The target is a haemin-degrading HemS/ChuX domain-containing protein from Kushneria marisflavi, possibly a single domain of it: MSHHRLRRVEANRAVAGHFSTALPRERFVMALAGACRRTQPTRASLIHAGGAHHHRARFKHFHQGRCNALRLESDHLTLSLDSSALHEVWQVVRPGPDGLATSLEAFDASGEMMLALDLAERG

The starting design is an 86-residue minibinder: NKRRYAVNVVRGFTESAEELLDEAERTGDTEAAMDLIYEAQSLLMVVAFHLKKLRGDNSPEVRRLRRDYARVRAQLTAVTARVRAR

Backbone model:
């Protein structure tokens, strides 16, 4: 019996070209900036082995600060990421409360998720 | 080896989905439990995709994987119903 557990990034690789697509890292930074242009709340998620946390907020400000800090702010919530840790970005189709949804998932070099951000429907 | 990769994916993510469903059942917050259920469902979609690649493989190993998938798929349905009934 193996104690090795497959990670979310490995699931994305397993369905690349079908339910997932690898994207340049810049696409995640663009998506953070894009979330601030939305009038509807954006779902941002942290998913890890010990649990999942979801935040739905109208993000108003995106900052690219010094020391590789990326910050996304709403009235009640600040999300901060270290851009130097950003290793892989995937666009994925996955189940959610409203059926299948598309999101961007950002991963560090160990394959652990840093943040997932639901995409606005694109016309 | 495409077969070995598909077997490993099916086994590993079926197990991971089962663990997420077990955790969802012991998670009191309904919204948090449903998020675990959605993740398990996502992993089972990966499993189903790779099980298609194993069509026609009648080895005892793959037959067991199909049975495990069916069991965990049924678990997904049951856990979803229980969590939503809260």
């Amino acid at each position: 019996m193996s104690h090795h557990r497959l990670r979310r990034v490995e699931a994305n690789r397993a369905v690349a070209g079908h339910f997932s697509t690898a994207l340049p890292r810049e696409r995640f930074v663009m998506a953070l900036a894009g979330a601030c242009r939305r009038t509807q709340p954006t779902r941002a998620s942290l998913i890890h082995a010990g649990g999942a946390h979801h935040h739905r907020a109208r993000f108003k400000h995106f900052h690219q600060g010094r020391c590789n800090a990326l910050r996304l702010e709403s009235d009640h919530l600040t999300l901060s990421l270290d851009s130097s840790a950003l290793h892989e970005v995937w666009q994925v189709v996955r189940p959610g409360p409203d059926g299948l949804a598309t999101s961007l998932e950002a991963f560090d070099a160990s394959g652990e998720m840093m943040l997932a951000l639901d995409l606005a429907e694109r016309g | 080896n495409k077969r070995r990769y598909a077997v490993n994916v099916v086994r590993g993510f079926t197990e991971s989905a089962e663990e997420l469903l077990d955790e969802a059942e012991r998670t009191g917050d309904t919204e948090a439990a449903m998020d675990l259920i959605y993740e398990a469902q996502s992993l089972l979609m990966v499993v189903a995709f790779h099980l298609k690649k194993l069509r026609g493989d009648n080895s005892p190993e793959v037959r067991r994987l199909r049975r495990d998938y069916a069991r965990v798929r049924a678990q997904l349905t049951a856990v979803t119903a229980r969590v939503r009934a809260r």

The site combines a flexible-looking loop near the target's N-terminus (Arg5, Leu6), the helix that follows (Arg8 to Val15), strand residues including His54 and Arg94, and a Pro95-Gly96-Pro97 stretch. It offers both positive charge and nonpolar surface. The binder's helix 1 lies against the N-terminal loop and the target helix, while its helix 2 reaches from that helix across the prolines to the strands.

All structures and outcomes here come from computational prediction, and none has been measured. Each variant is compared with the baseline, the best design up to that point.

## Variant 1: p.Tyr38Trp

Tyr38, on binder helix 2, rests against the target's Pro95, Gly96 and Pro97. With tryptophan in its place, computed binding goes down sharply, and the complex has no reliable arrangement. Aromatic rings generally stack well on proline, but the larger indole may not fit where tyrosine does.

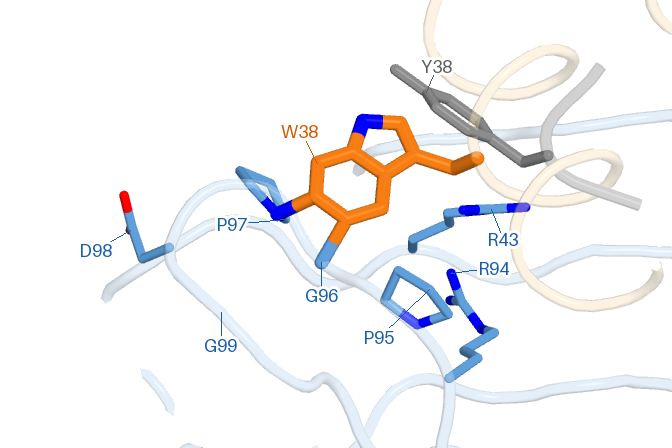
p.Tyr38Trp near target Pro95, Gly96 and Pro97, with the old side chain in gray, the new one in orange and target residues in blue. Throughout, dashed lines are the polar contacts of just the one model drawn; the text counts only contacts that most of the models share.

## Variant 2: p.Glu39Ile

The binder's Glu39, also on helix 2, forms salt bridges with target Arg8 and Arg94 and touches Ile47. The isoleucine variant is a much poorer predicted binder and cannot be placed with confidence. Isoleucine could suit a neighbour like Ile47, but it offers the arginines no countercharge, which is probably the greater cost.

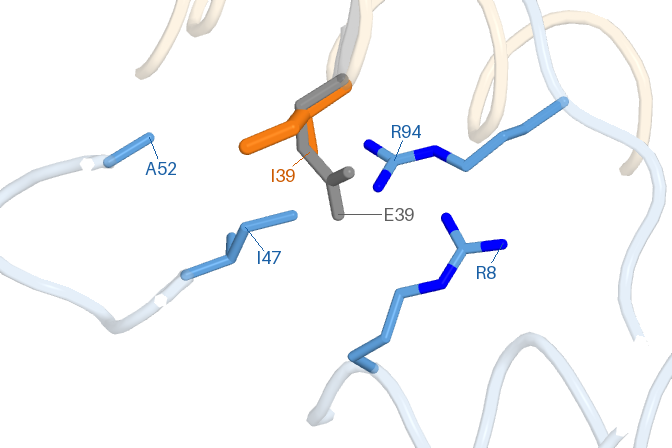
p.Glu39Ile, overlaid on the baseline pose, with target Arg8, Ile47 and Arg94.

## Variant 3: p.Tyr38Glu

Here an acid replaces the binder ring that covers target Pro95 to Pro97. Computed binding falls a long way, leaving no dependable pose. Although the target is rich in arginine, this patch is largely nonpolar, and a carboxylate is likely a poor substitute for a flat ring.

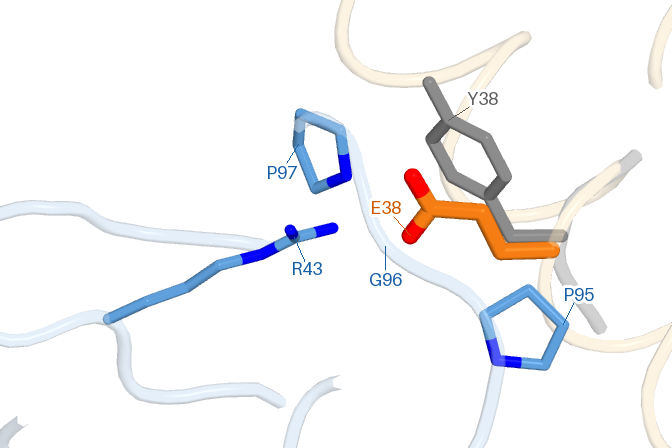
p.Tyr38Glu with target Arg43 and Pro95 to Pro97.

## Variant 4: p.Tyr38Arg

The same tyrosine on the target's proline loop now becomes arginine. This is a far poorer predicted binder, with an uncertain placement. Arginine has a flat end group, but its flexibility and positive charge may both be liabilities on this basic target.

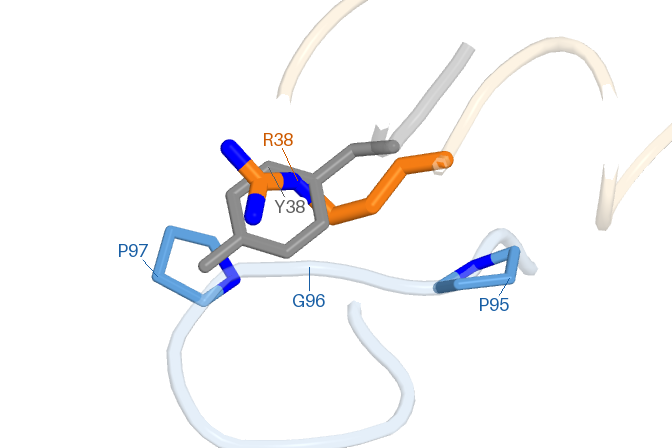
p.Tyr38Arg beside target Pro95, Gly96 and Pro97.

## Variant 5: p.Val46Trp

Val46, on binder helix 2, makes a nonpolar contact with Val15 of the target helix. Tryptophan sends computed binding steeply down, and no convincing pose emerges. Closely packed helices leave little spare room, so the large ring probably holds them apart.

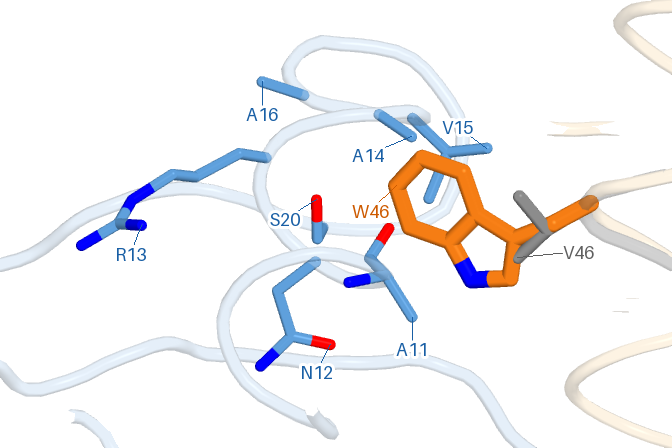
p.Val46Trp, overlaid on the baseline pose, with target Ala11, Ala14 and Val15.

## Variant 6: p.Gln41Tyr

Gln41 of binder helix 2 lies against target Pro95. The tyrosine variant proves a much poorer predicted binder, without a trustworthy pose. A second ring beside the proline may simply crowd it, though there are no reliable new contacts to confirm this.

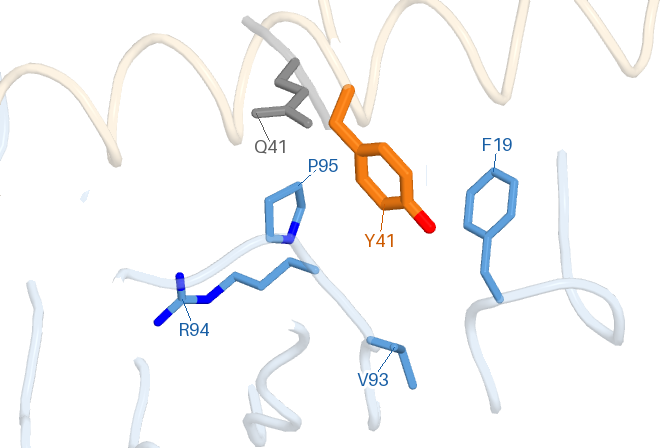
p.Gln41Tyr near target Phe19, Arg94 and Pro95.

## Variant 7: p.Tyr38Phe

This mutation removes only the hydroxyl from the binder ring lying on target Pro95 to Pro97. Computed binding drops heavily, and the binder's position becomes uncertain. The contacts do not explain this, since Tyr38 shows no hydrogen bond to the target. Evidently an aromatic ring alone does not satisfy the prediction.

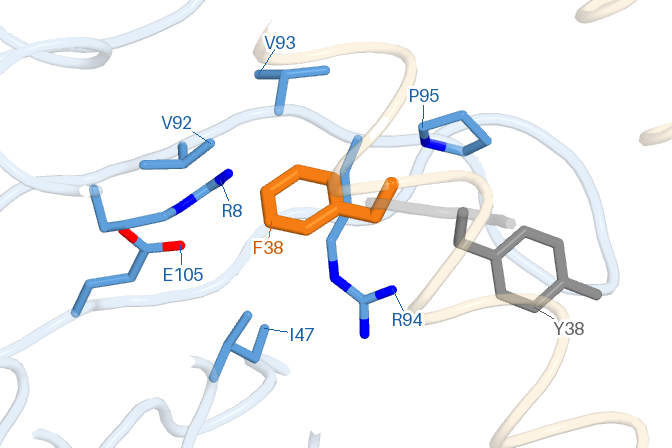
p.Tyr38Phe with target residues including Arg8, Arg94 and Pro95.

## Variant 8: p.Glu19Asp

Glu19, on binder helix 1, forms a salt bridge with target Arg5. Shortening it to aspartate leaves computed binding about the same, and the baseline stays. Asp19 makes no consistent contact with the target, which suggests that this salt bridge contributes little.

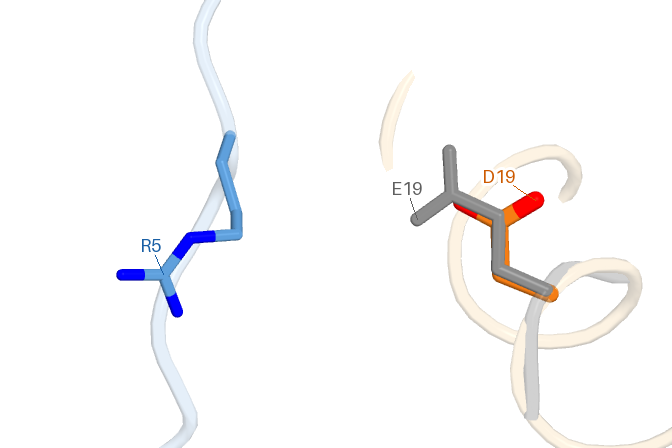
p.Glu19Asp and target Arg5.

## Variant 9: p.Gly12Ala

Gly12, on binder helix 1, only grazes target Leu6. Adding a methyl group gives a far poorer predicted binder with no settled pose. Alanine usually stabilizes a helix better than glycine, so the likely problem is space: glycine may allow a close approach that even a methyl blocks.

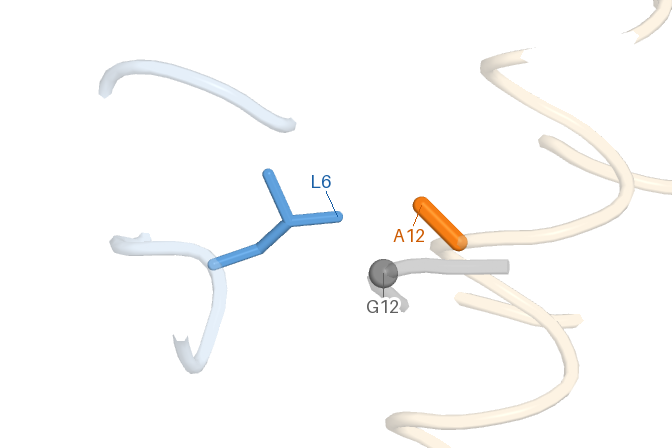
p.Gly12Ala and target Leu6.

## Variant 10: p.Glu19Leu

Leucine removes the charge with which the binder's Glu19 pairs with target Arg5. Computed binding is essentially unchanged, and the mutation is not kept. Leu19 just brushes Arg5. As with aspartate, the salt bridge appears dispensable, perhaps because water competes well for charges at the edge of an interface.

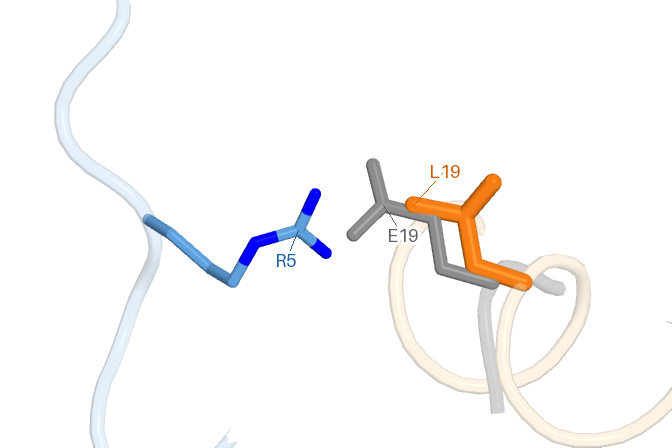
p.Glu19Leu and target Arg5.

## Variant 11: p.Tyr38Lys

Lysine takes the place of the binder's tyrosine on target Pro95 to Pro97. Computed binding goes down by a wide margin, with no credible pose. A flexible, charged chain probably covers the loop poorly. Since aromatic, acidic and basic replacements all fare badly, the fit seems to depend on tyrosine's particular shape and polarity.

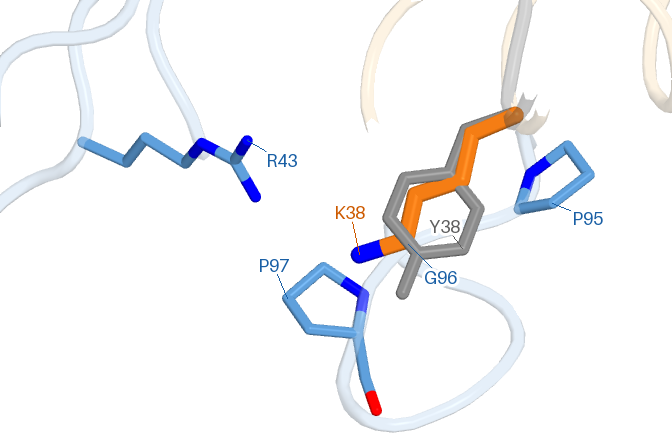
p.Tyr38Lys, overlaid on the baseline pose, with target Arg43 and Pro95 to Pro97.

## Variant 12: p.Leu43His

Leu43, on binder helix 2, makes only glancing contact with target Arg8 and Ala11. The histidine variant is a better predicted binder and becomes the baseline.

His43 sits against target Leu6, and the surrounding contacts adjust. The binder's Ser16 now touches Leu6 and hydrogen-bonds to its backbone, while Phe13 takes over from Val9 against target Ala14. Binder Glu19 loses its salt bridge with Arg5, and Ser42 its hydrogen bond to Arg8. A compact, partly polar ring may suit a spot between a leucine and an arginine, and the gain plausibly comes from seating the target's N-terminal loop more securely.

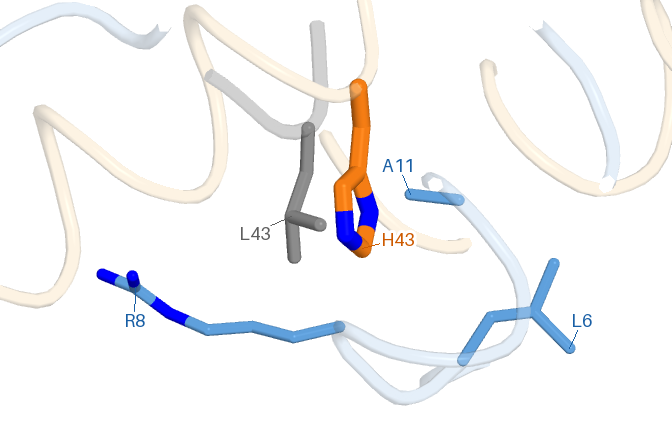
p.Leu43His with target Leu6, Arg8 and Ala11.

## Variant 13: p.Val46His

In the new baseline, binder Val46 nestles against target Ala11 and Val15. Histidine here makes a much poorer predicted binder, whose placement is unreliable. Like tryptophan, it is larger and more polar than valine, so this spot seems to call for a small aliphatic side chain.

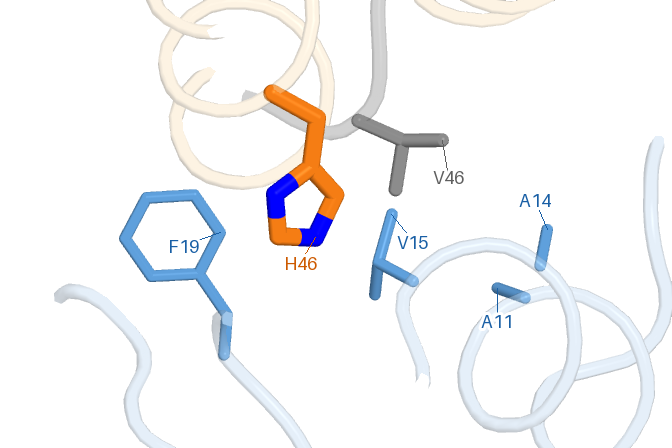
p.Val46His with target Ala11, Ala14, Val15 and Phe19.

## Variant 14: p.Val9Pro

Val9, on binder helix 1, now has only slight contact with target Ala14. Changing it to proline brings computed binding down steeply.

The binder shifts, leaving Pro9 faintly touching target His4. Binder Phe13 abandons Glu10, Ala11 and Ala14 for His4, while binder Glu31 and Met34 meet His54 and Pro95, respectively. Proline lacks the backbone NH that a helix needs, so it may distort helix 1 and dislodge Phe13.

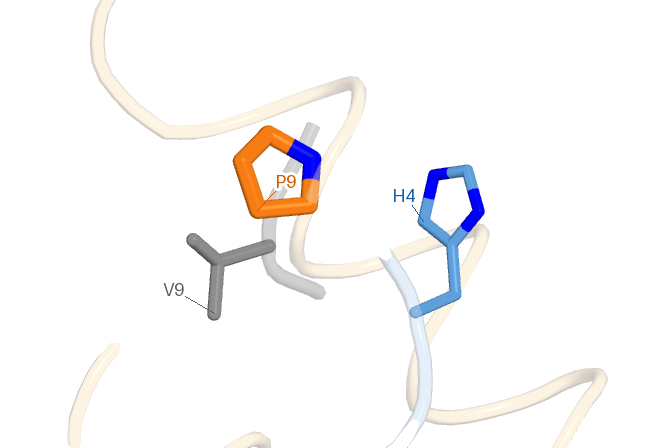
p.Val9Pro and target His4, with the baseline binder overlaid on the variant.

## Variant 15: p.Glu15Lys

Glu15, on binder helix 1, leans on target His4. Reversing its charge with lysine has no appreciable effect on computed binding, so the baseline stands. Lys15 keeps the contact with His4, which suggests that either long side chain can supply it regardless of charge.

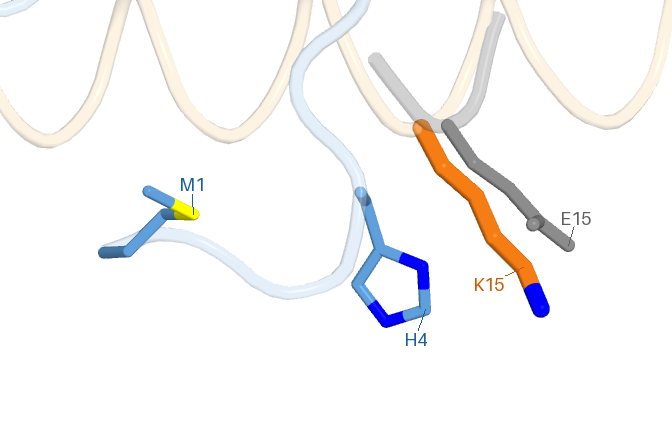
p.Glu15Lys with target Met1 and His4.

## Variant 16: p.Glu19Lys

In this baseline, binder Glu19 hydrogen-bonds to the backbone of target His4 and Arg5. With lysine, computed binding plunges and no firm pose remains. Lysine cannot accept those hydrogen bonds, and it brings positive charge close to Arg5. Aspartate and leucine were tolerated, so repulsion is a plausible cause, although they were tried before these backbone contacts formed.

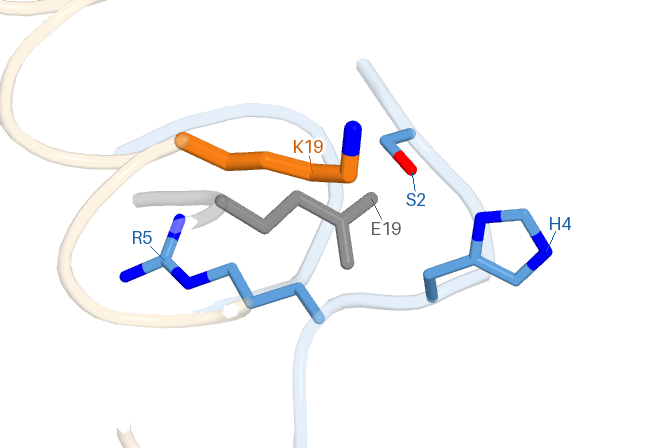
p.Glu19Lys with target Ser2, His4 and Arg5.

## Variant 17: p.Ser16Phe

Ser16, on binder helix 1, touches target Arg5 and Leu6 and hydrogen-bonds to the Leu6 backbone. The phenylalanine variant is a far poorer predicted binder, lacking a well-defined pose. Its ring cannot replace the hydrogen bond and is probably too bulky to sit so near the target's main chain.

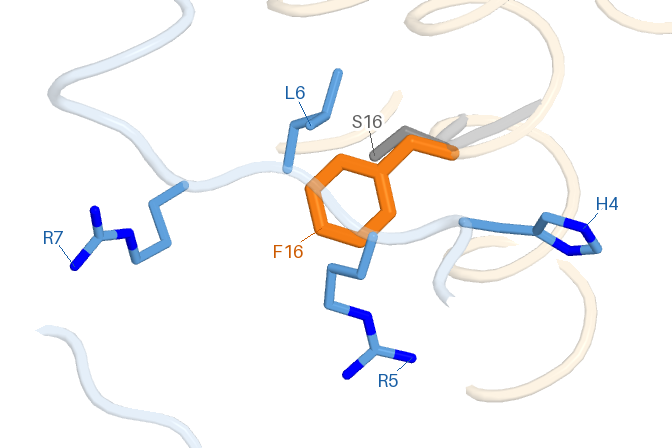
p.Ser16Phe, overlaid on the baseline pose, with target His4 to Arg7.

## Variant 18: p.Ser16Leu

Leucine replaces the same binder serine, which sits against target Arg5 and bonds to the Leu6 backbone. Computed binding goes down greatly.

Leu16 scarcely reaches Leu6, and neighbouring contacts loosen: binder Phe13 leaves Glu10, Leu20 leaves Arg5, and Glu19 loses its bond to the Arg5 backbone. Both replacements for Ser16 add bulk and remove the hydroxyl, so either property could matter.

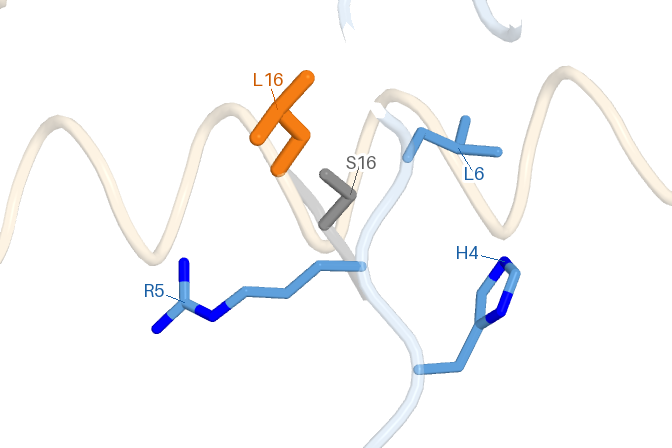
p.Ser16Leu with target His4, Arg5 and Leu6.

## Variant 19: p.Leu20Tyr

Leu20, on binder helix 1, lies against target Arg5. With tyrosine, computed binding goes up, and the variant becomes the baseline.

Tyr20 keeps the contact with Arg5, and binder Glu23 now joins it there, while binder Ser42 loses a hydrogen bond to target Arg94. An aromatic face can make a cation-pi interaction with arginine that leucine cannot, which may steady Arg5 beside Glu23.

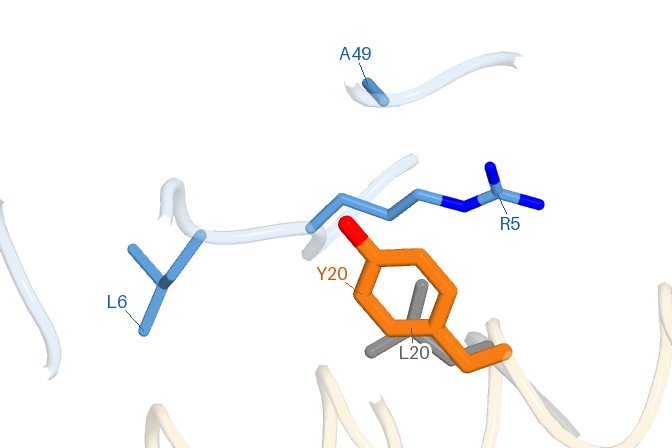
p.Leu20Tyr with target Arg5, Leu6 and Ala49.

## The resulting design

The best design carries p.Leu20Tyr and p.Leu43His. It is a far better predicted binder than the start, with a confidently modelled interface.

Its sequence is: NKRRYAVNVVRGFTESAEEYLDEAERTGDTEAAMDLIYEAQSHLMVVAFHLKKLRGDNSPEVRRLRRDYARVRAQLTAVTARVRAR

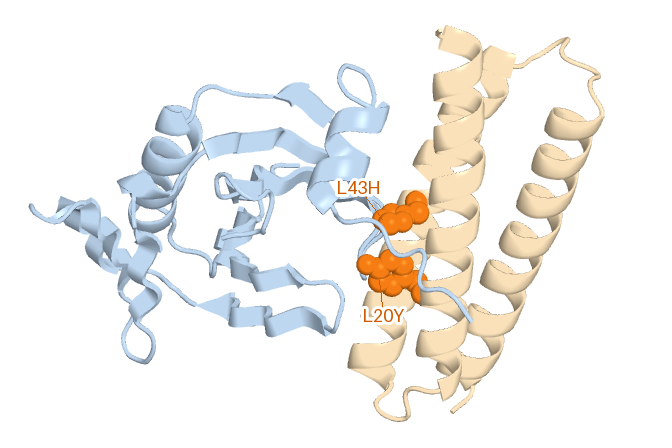
The whole complex, with the target in pale blue, the binder in pale orange and the side chains that differ from the start as orange spheres.

## What this target wants

At the target's N-terminal loop, the predictions favor a tyrosine at binder position 20 against Arg5 and a histidine at 43 against Leu6. Glu23 forms a salt bridge with Arg5, and Ser16 and Glu19 hydrogen-bond to the loop's backbone. Position 16 appears to need a small polar residue, and 12 is best left as glycine. Position 15 accepts either glutamate or lysine, but lysine at 19 should be avoided. Binder Arg26 also places a like charge near Arg5, with untested consequences.

Along the target helix, the predictions favor a compact, nonpolar Val46 against Ala11 and Val15, and an undistorted helix 1 that holds Phe13 on Leu6, Glu10, Ala11 and Ala14. Binder Met45 and Phe49 extend the nonpolar surface, while His50 and Asp35 add hydrogen bonds to the Ala14 backbone and to His54, respectively. None of these five residues was mutated, so their value is inferred from contacts alone.

At the proline loop and strands, the predictions favor tyrosine specifically at 38, glutamine over tyrosine at 41, and an acid at 39 to pair with Arg8 and Arg94. They disfavor extra bulk at 12, 16, 41 and 46, and proline at 9. Both gains come from placing a ring next to the target's Arg5 or Leu6 while leaving the close-fitting residues in place.